Biochemist: The target is a putative transcriptional regulator from Frankia: MRAKSAVGDEGGPSGDGPNGVVGLNGVVGPIGGGPADTRAAAVLAVRDDATCRVREILDRVGDKWTLTVVSELGRGSQRFTELRRAVPGISQRMLTATLRGLERDGLVRRTVHPVVPPRVDYELTELGRTLLDTAWALMSWALEHMDQIDVARQEYDGR

The starting nanobody, numbered sequentially along its chain, is: QVQLVESGGGVVQAGGSLRLSCAASGSGVMIYEVAWYRQAPGNVRRLVAAIFLGSGKTNYEDSVRGRFTISRDNAENTVSLQMNSLKPEDTAIYYCNVRGLPLATMSVDESWGQGTQVTVSS

Here is the predicted structure of the unmutated complex.
């Protein structure tokens, strides 16, 4: 059984990326020529940039192959062929692309061991582990409340 | 596939205590709920206690509430059922039930243990 830390331990995503870059406390002044205009533009630029990157991360978590590969690496370091056997239905091309994306994002580490023949291992980084824990927390919530949601849907659809 | 290992059980006098354990693991499967069921001779299998591994929320059959405690042990990756103040009517085969989500299919699945006998003598 895989024991999992409670959702509260992941400490939700930081809303303070480039922290204080904008300096606004949730209040935007009137639109016009002056400091408020400059402040509003800075807030929008920060929000747009952060939103795009957040969306990319959320899209990665929602990708079937990414989540499955990350989950398997949560069990420990593995070689390519071991991962492919552990992820039914994944092609070699898809596993390769998935691992490259994960490595590019700093979620997976690829290690080449100096033995004959060379051994290549994949493992989660510390950052990758935090993503796995976060994804597991979200799925746990969905599984725990699935019946309640189904009841609500039936009541709505029966109106 | 989920692998289940049950342990504990045995014979005790009325008023005694036993602790059952269930260890569950599986490649590519998110285990999210563990429960204990019991089946007395001539009866159907009935829920005793359950725990959601994410929230820690528990549920108990009325007849065991206050006497039995289901909990998880993060150090050993197990779920245990502590059974105190045992009565002869608690005599049954106790089964661990595990619900998991295989990530490749996203279709909830159940696994059952082999069962362990608990006998409470008068």
């Amino acid at each position: 059984m895989r024991a999992k830390s409670a959702v509260g331990d992941e400490g939700g995503p930081s809303g303070d990326g480039p922290n204080g870059v904008v300096g606004l406390n949730g209040v935007v002044g009137p639109i016009g020529g002056g400091p408020a205009d400059t402040r509003a533009a800075a807030v929008l630029a920060v929000r747009d940039d952060a939103t795009c990157r957040v969306r990319e991360i959320l899209d990665r978590v929602g990708d079937k192959w990414t989540l499955t590969v990350v989950s398997e690496l949560g069990r420990g370091s593995q070689r390519f062929t071991e991962l492919r056997r552990a992820v039914p239905g994944i092609s070699q091309r898809m596993l390769t692309a998935t691992l490259r994306g994960l490595e590019r994002d700093g979620l997976v580490r690829r290690t080449v061991h100096p033995v004959v023949p060379p051994r290549v291992d994949y493992e989660l980084t510390e950052l990758g582990r935090t993503l796995l824990d976060t994804a597991w927390a979200l799925m746990s919530w969905a599984l725990e409340h699935m019946d309640q949601i189904d009841v609500a849907r039936q009541e709505y659809d029966g109106r | 596939q989920v692998q289940l290992v049950e342990s504990g059980g045995g014979v005790v006098q009325a008023g005694g205590s036993l602790r059952l354990s269930c260890a569950a693991s599986g490649s590519g499967v998110m285990i999210y709920e563990v429960a204990w069921y019991r089946q007395a001779p001539g009866n159907v299998r009935r829920l005793v206690a359950a725990i959601f591994l994410g929230s820690g929320k528990t549920n108990y059959e009325d007849s065991v509430r206050g006497r039995f405690t289901i909990s998880r042990d993060n150090a050993e990756n197990t779920v245990s059922l502590q059974m105190n103040s045992l009565k002869p009517e608690d005599t049954a085969i106790y089964y661990c039930n595990v619900r998991g989500l295989p990530l490749a299919t996203m279709s909830v699945d159940e696994s059952w243990g082999q069962g362990t006998q608990v006998t409470v003598s008068s």

Structural biologist: Every structure and every effect on binding here is a computed prediction, not a measurement.

Biochemist: What does G28A + A104V do to the nanobody?

Structural biologist: It ranks better and becomes the incumbent. In CDR3, A104 only grazes the target's K64, T68 and P88, whereas valine nestles against K64, W65 and T68, plausibly burying more nonpolar surface. In CDR1, position 28 keeps its backbone hydrogen bond to the target's E72, though the pose shifts and the binder's S27 loses its own bond to E72. This step cannot divide the credit between the substitutions.

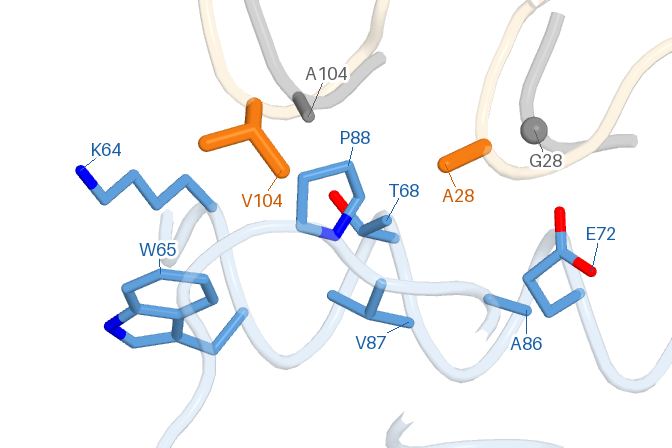
G28A + A104V near target K64, W65, T68 and E72, with old side chains gray, new ones orange and target residues blue. Only one of the repeated predictions is pictured each time, with dashes for its possible hydrogen bonds; the text goes by what most predictions agree on, which may be fewer bonds.

Biochemist: And M30F, in CDR1?

Structural biologist: That ranks worse. Both side chains lie against the target's W136, M139, S140 and L143, but the pose moves and the binder's V104 loses the target's T68. Flexible methionine may fit this largely hydrophobic patch better than a rigid ring.

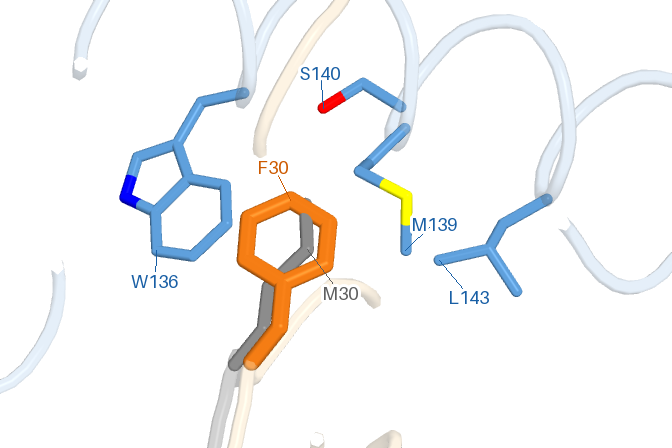
M30F beside target W136, M139, S140 and L143.

Biochemist: What about G100F, in CDR3?

Structural biologist: It is expected to be a stronger binder, and is carried forward. Neither residue makes lasting contact with the target, but the binder's V108 now meets the target's M146. The effect looks indirect, perhaps through a better-organized loop.

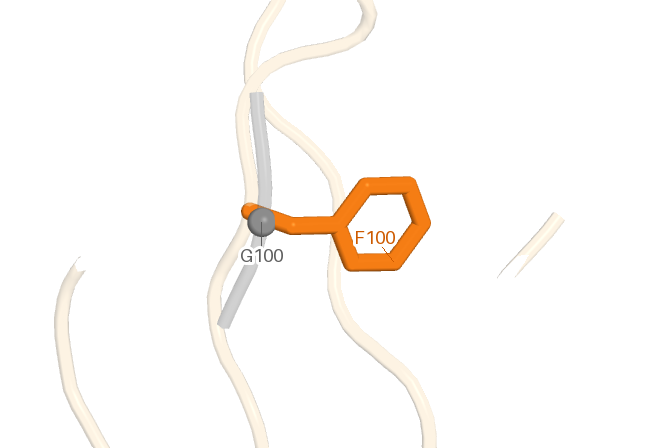
G100F, with no target residue close enough to draw.

Biochemist: Suppose we revert position 28 with A28G.

Structural biologist: The reversion ranks worse, so alanine itself helps in this background. The backbone bond to the target's E72 survives, leaving the contacts no explanation to offer. Glycine may simply make CDR1 too flexible.

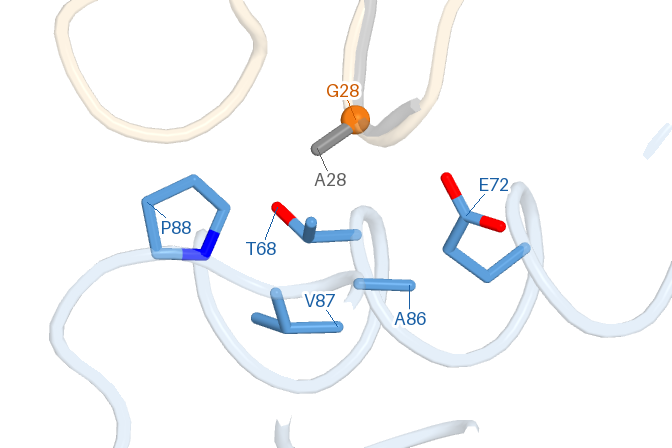
A28G near target T68, E72, A86, V87 and P88.

Biochemist: How does S55P + V104P fare?

Structural biologist: Far worse in the ranking, with no reliable placement on the target. In the incumbent, S55 of CDR2 hydrogen-bonds to the target's E144, and V104 rests against its W65. Proline lacks serine's hydroxyl and constrains the backbone, so either substitution could be responsible.

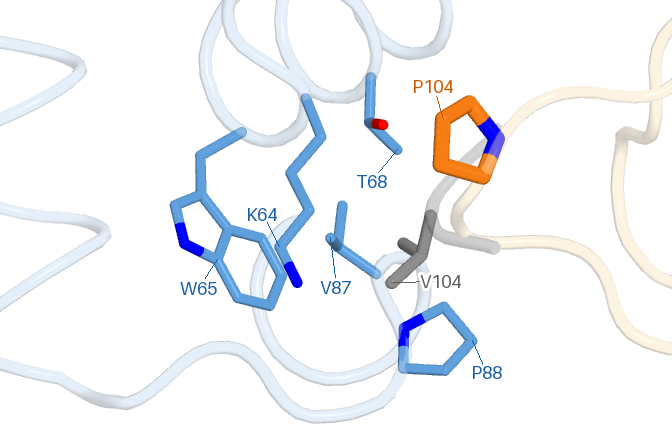
V104P laid onto the earlier design's pose, near target K64, W65, T68, V87 and P88.

Biochemist: And V104P alone?

Structural biologist: It too ranks far worse, and its position is again uncertain. This substitution is enough on its own, possibly because proline bends CDR3 away from the target's W65. The effect of S55P remains unknown.

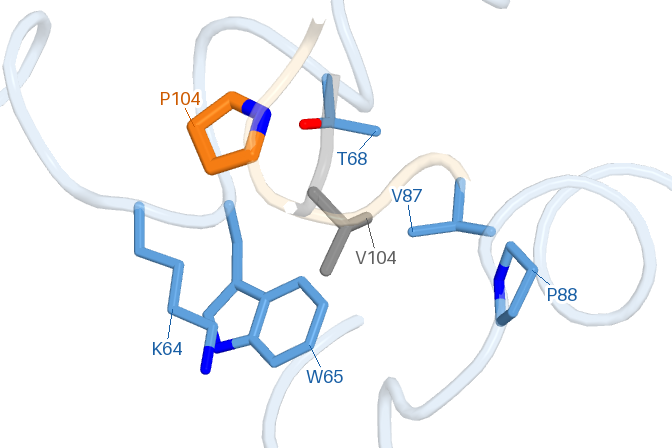
V104P with target K64, W65, T68, V87 and P88.

Biochemist: What happens with A28V?

Structural biologist: It is expected to be a much weaker binder, and no dependable pose emerges. Alanine holds its backbone close to the target's E72, where branched valine may not have room.

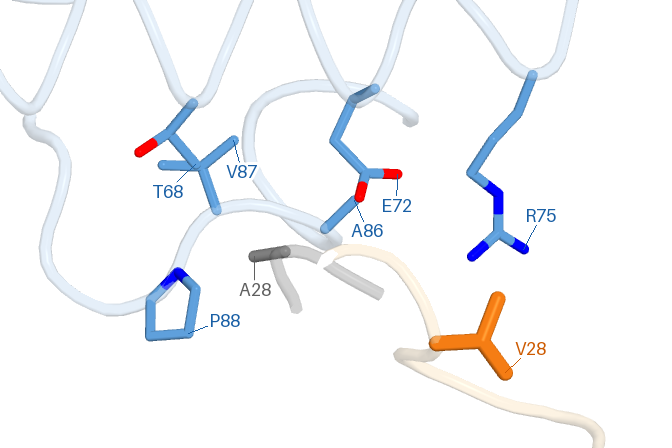
A28V laid onto the earlier design's pose, near target T68, E72 and R75.

Biochemist: And A28S + G54D?

Structural biologist: The pair ranks far worse. S28 lacks the bond to the target's E72 and only brushes G74 and R75. In CDR2, aspartate presses against the target's S140, which glycine hardly reached. A negative charge near the target's E144 could be unfavorable, but neither substitution is isolated.

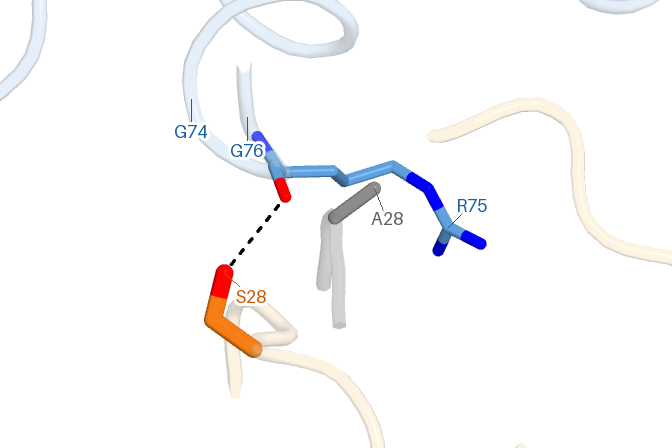
A28S with the old binder laid onto the new pose, near target G74, R75 and G76.

Biochemist: What does V29P do in CDR1?

Structural biologist: It ranks far worse and cannot be placed with confidence. V29 has only glancing contact with the target's E72 and W136, so its role may be to shape the loop between the binder's A28 and M30.

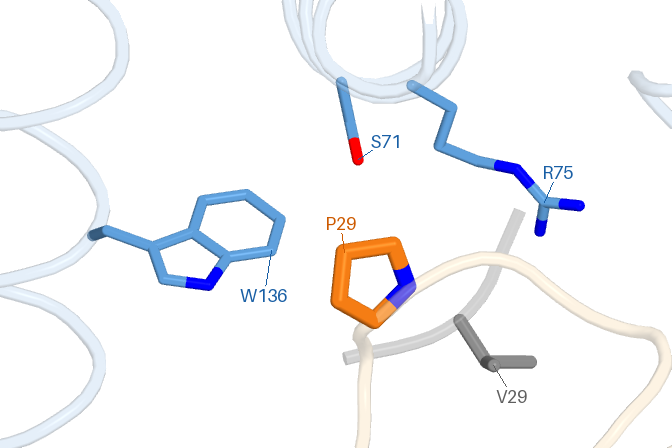
V29P laid onto the earlier design's pose, near target S71, R75 and W136.

Biochemist: How about F52K, in CDR2?

Structural biologist: Expect a much weaker binder. Lysine lies against the target's E144 as phenylalanine does, yet the opposite charges bring no predicted benefit. The ring's broad nonpolar face probably matters more.

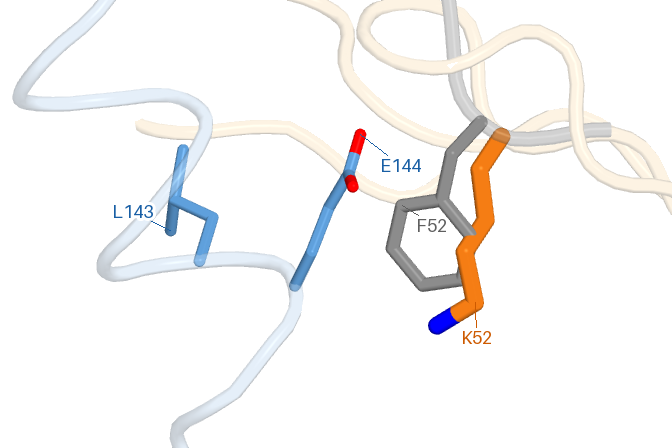
F52K beside target L143 and E144.

Biochemist: And Y32E + M106R?

Structural biologist: That ranks far worse, with no trustworthy pose. In the incumbent, Y32 of CDR1 leans on the target's L143, and M106 of CDR3 skims its L67. Both substitutions put charge beside a leucine, which may be costly, though their effects cannot be separated.

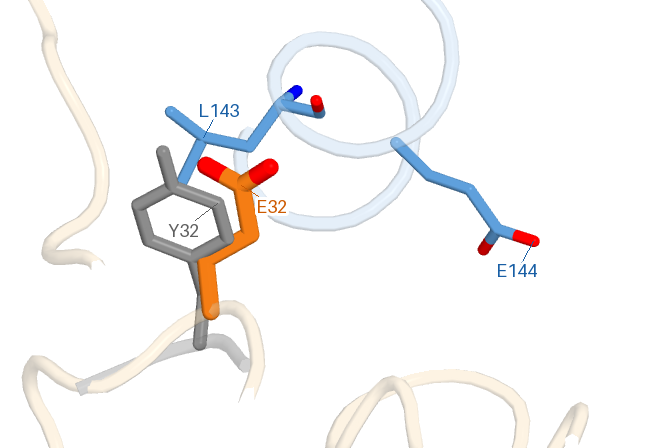
Y32E laid onto the earlier design's pose, near target L143 and E144.

Biochemist: What about A28K + G54S?

Structural biologist: This ranks far worse too, without a settled binding mode. Long lysine might crowd the backbone contact with the target's E72, consistent with the valine result. But serine also adds a side chain near the target's S140, so the cause is ambiguous.

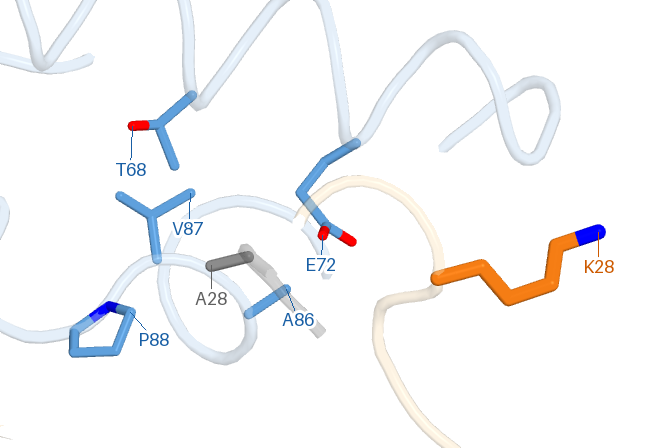
A28K laid onto the earlier design's pose, near target T68, E72 and P88.

Biochemist: And V29Y?

Structural biologist: It is expected to be a much weaker binder, and its placement is unreliable. With proline and tyrosine both faring badly, compact valine seems to support a CDR1 shape that suits the surface around the target's E72 and W136.

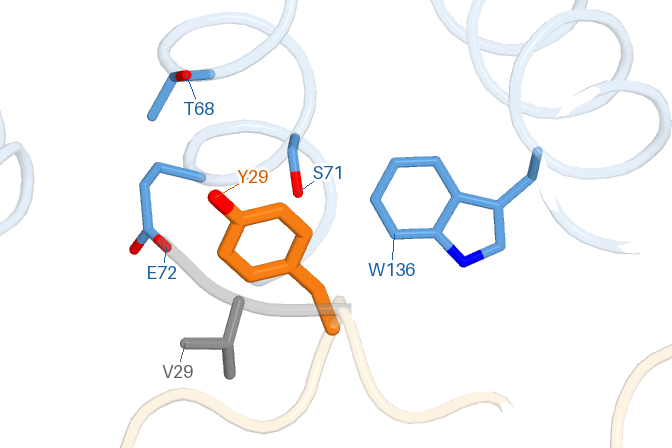
V29Y laid onto the earlier design's pose, near target T68, S71, E72 and W136.

Biochemist: What comes of L101A, in CDR3?

Structural biologist: It ranks worse. Leucine sits against the target's L143, which alanine scarcely reaches. The binder's M106 picks up L143 and its V104 gains the target's K64, but these apparently do not replace the leucine-to-leucine contact.

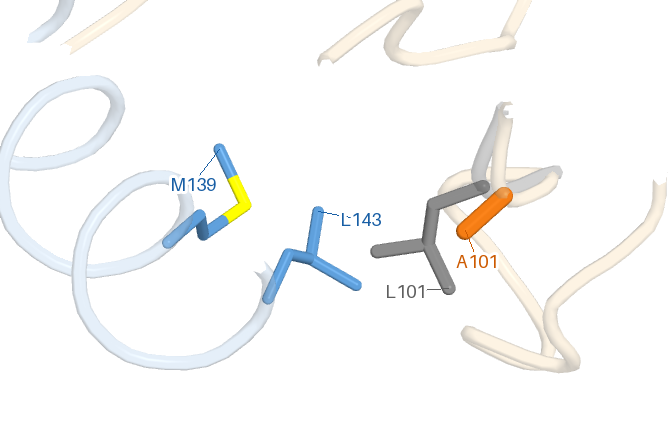
L101A beside target M139 and L143.

Biochemist: And F52Q + S55R?

Structural biologist: The combination ranks far worse and finds no convincing pose. It replaces both the ring and the hydroxyl that engage the target's E144. As with F52K, adding positive charge here does not pay, although either substitution could account for the drop.

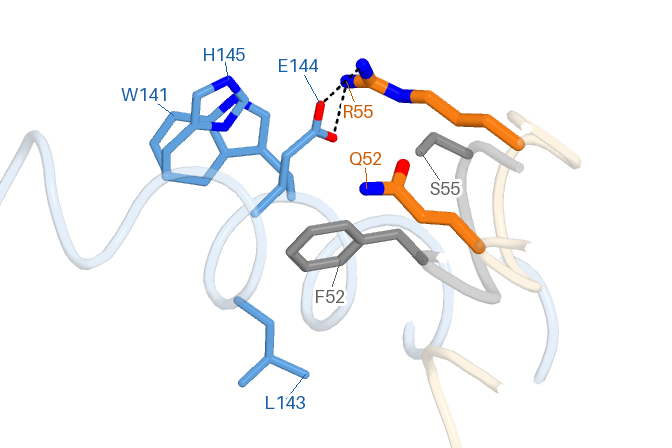
F52Q + S55R near target W141, L143, E144 and H145.

Biochemist: How does F100L + V104S do?

Structural biologist: It is expected to be a much weaker binder. Position 100 still stays clear of the target, but the pose shifts and the binder's V108 loses the target's M146. Small, polar S104 gives up the target's W65 and only grazes K64 and P88. Contacts associated with both earlier gains disappear, so neither substitution can be singled out.

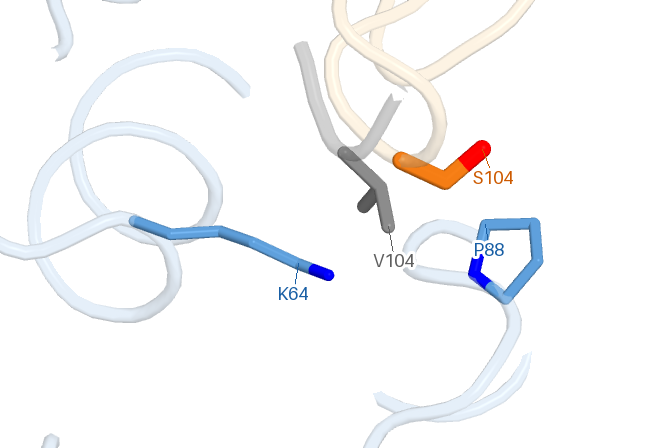
V104S with the old binder laid onto the new pose, near target K64 and P88.

Biochemist: And L103F, in CDR3?

Structural biologist: It ranks worse. Phenylalanine keeps leucine's contacts with the target's T68, W136 and M139 and adds S71, but the neighboring V104 loses the target's W65. The larger ring may nudge the loop out of place.

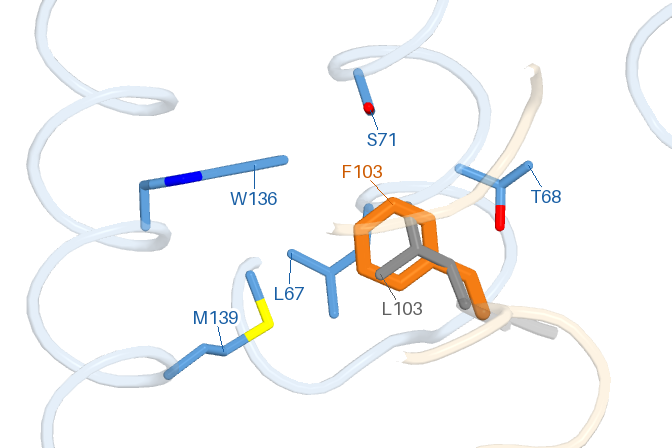
L103F among target L67, T68, S71, W136 and M139.

Biochemist: Which design is best overall?

Structural biologist: The incumbent, carrying G28A + G100F + A104V. It ranks far better than the start, and its interface is predicted with confidence. Its sequence is: QVQLVESGGGVVQAGGSLRLSCAASGSAVMIYEVAWYRQAPGNVRRLVAAIFLGSGKTNYEDSVRGRFTISRDNAENTVSLQMNSLKPEDTAIYYCNVRFLPLVTMSVDESWGQGTQVTVSS

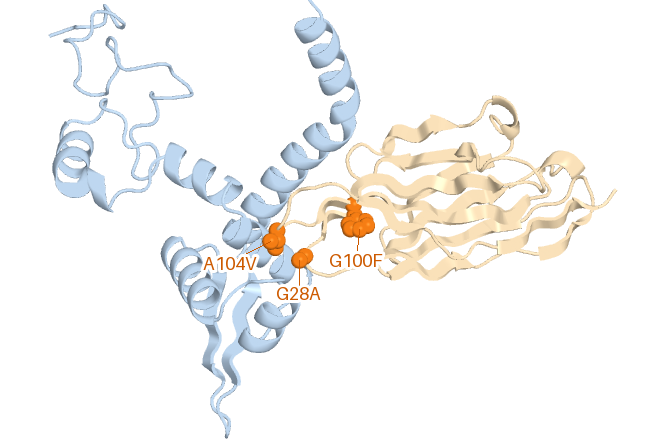
The whole final complex, with the target pale blue, the binder pale orange and side chains that differ from the start as orange spheres.

Biochemist: So what does this target want from a binder?

Structural biologist: The predictions favor closely fitted nonpolar side chains against its helices. The binder's M30, Y32, L101 and L103 cover the patch formed by the target's W136, M139 and L143, while V104 meets W65 and V108 meets M146. Methionine at 30 and leucine at 103 are preferred to phenylalanine, and 101 needs more reach than alanine offers. Phenylalanine at 100 seems to help indirectly.

Around that patch, the binder's G26 and A28 make backbone hydrogen bonds to the target's R75 and E72 respectively, and its S27 rests against A86. Alanine is favored at 28 and valine at 29. At the target's E144, the favored arrangement is an aromatic ring at 52 with a serine hydrogen bond from 55.

The predictions argue against proline at 29 or 104, extra bulk at 28 or 29, and trading the ring at 52 for a charge. The other charged substitutions also look unpromising, though they appear only in pairs.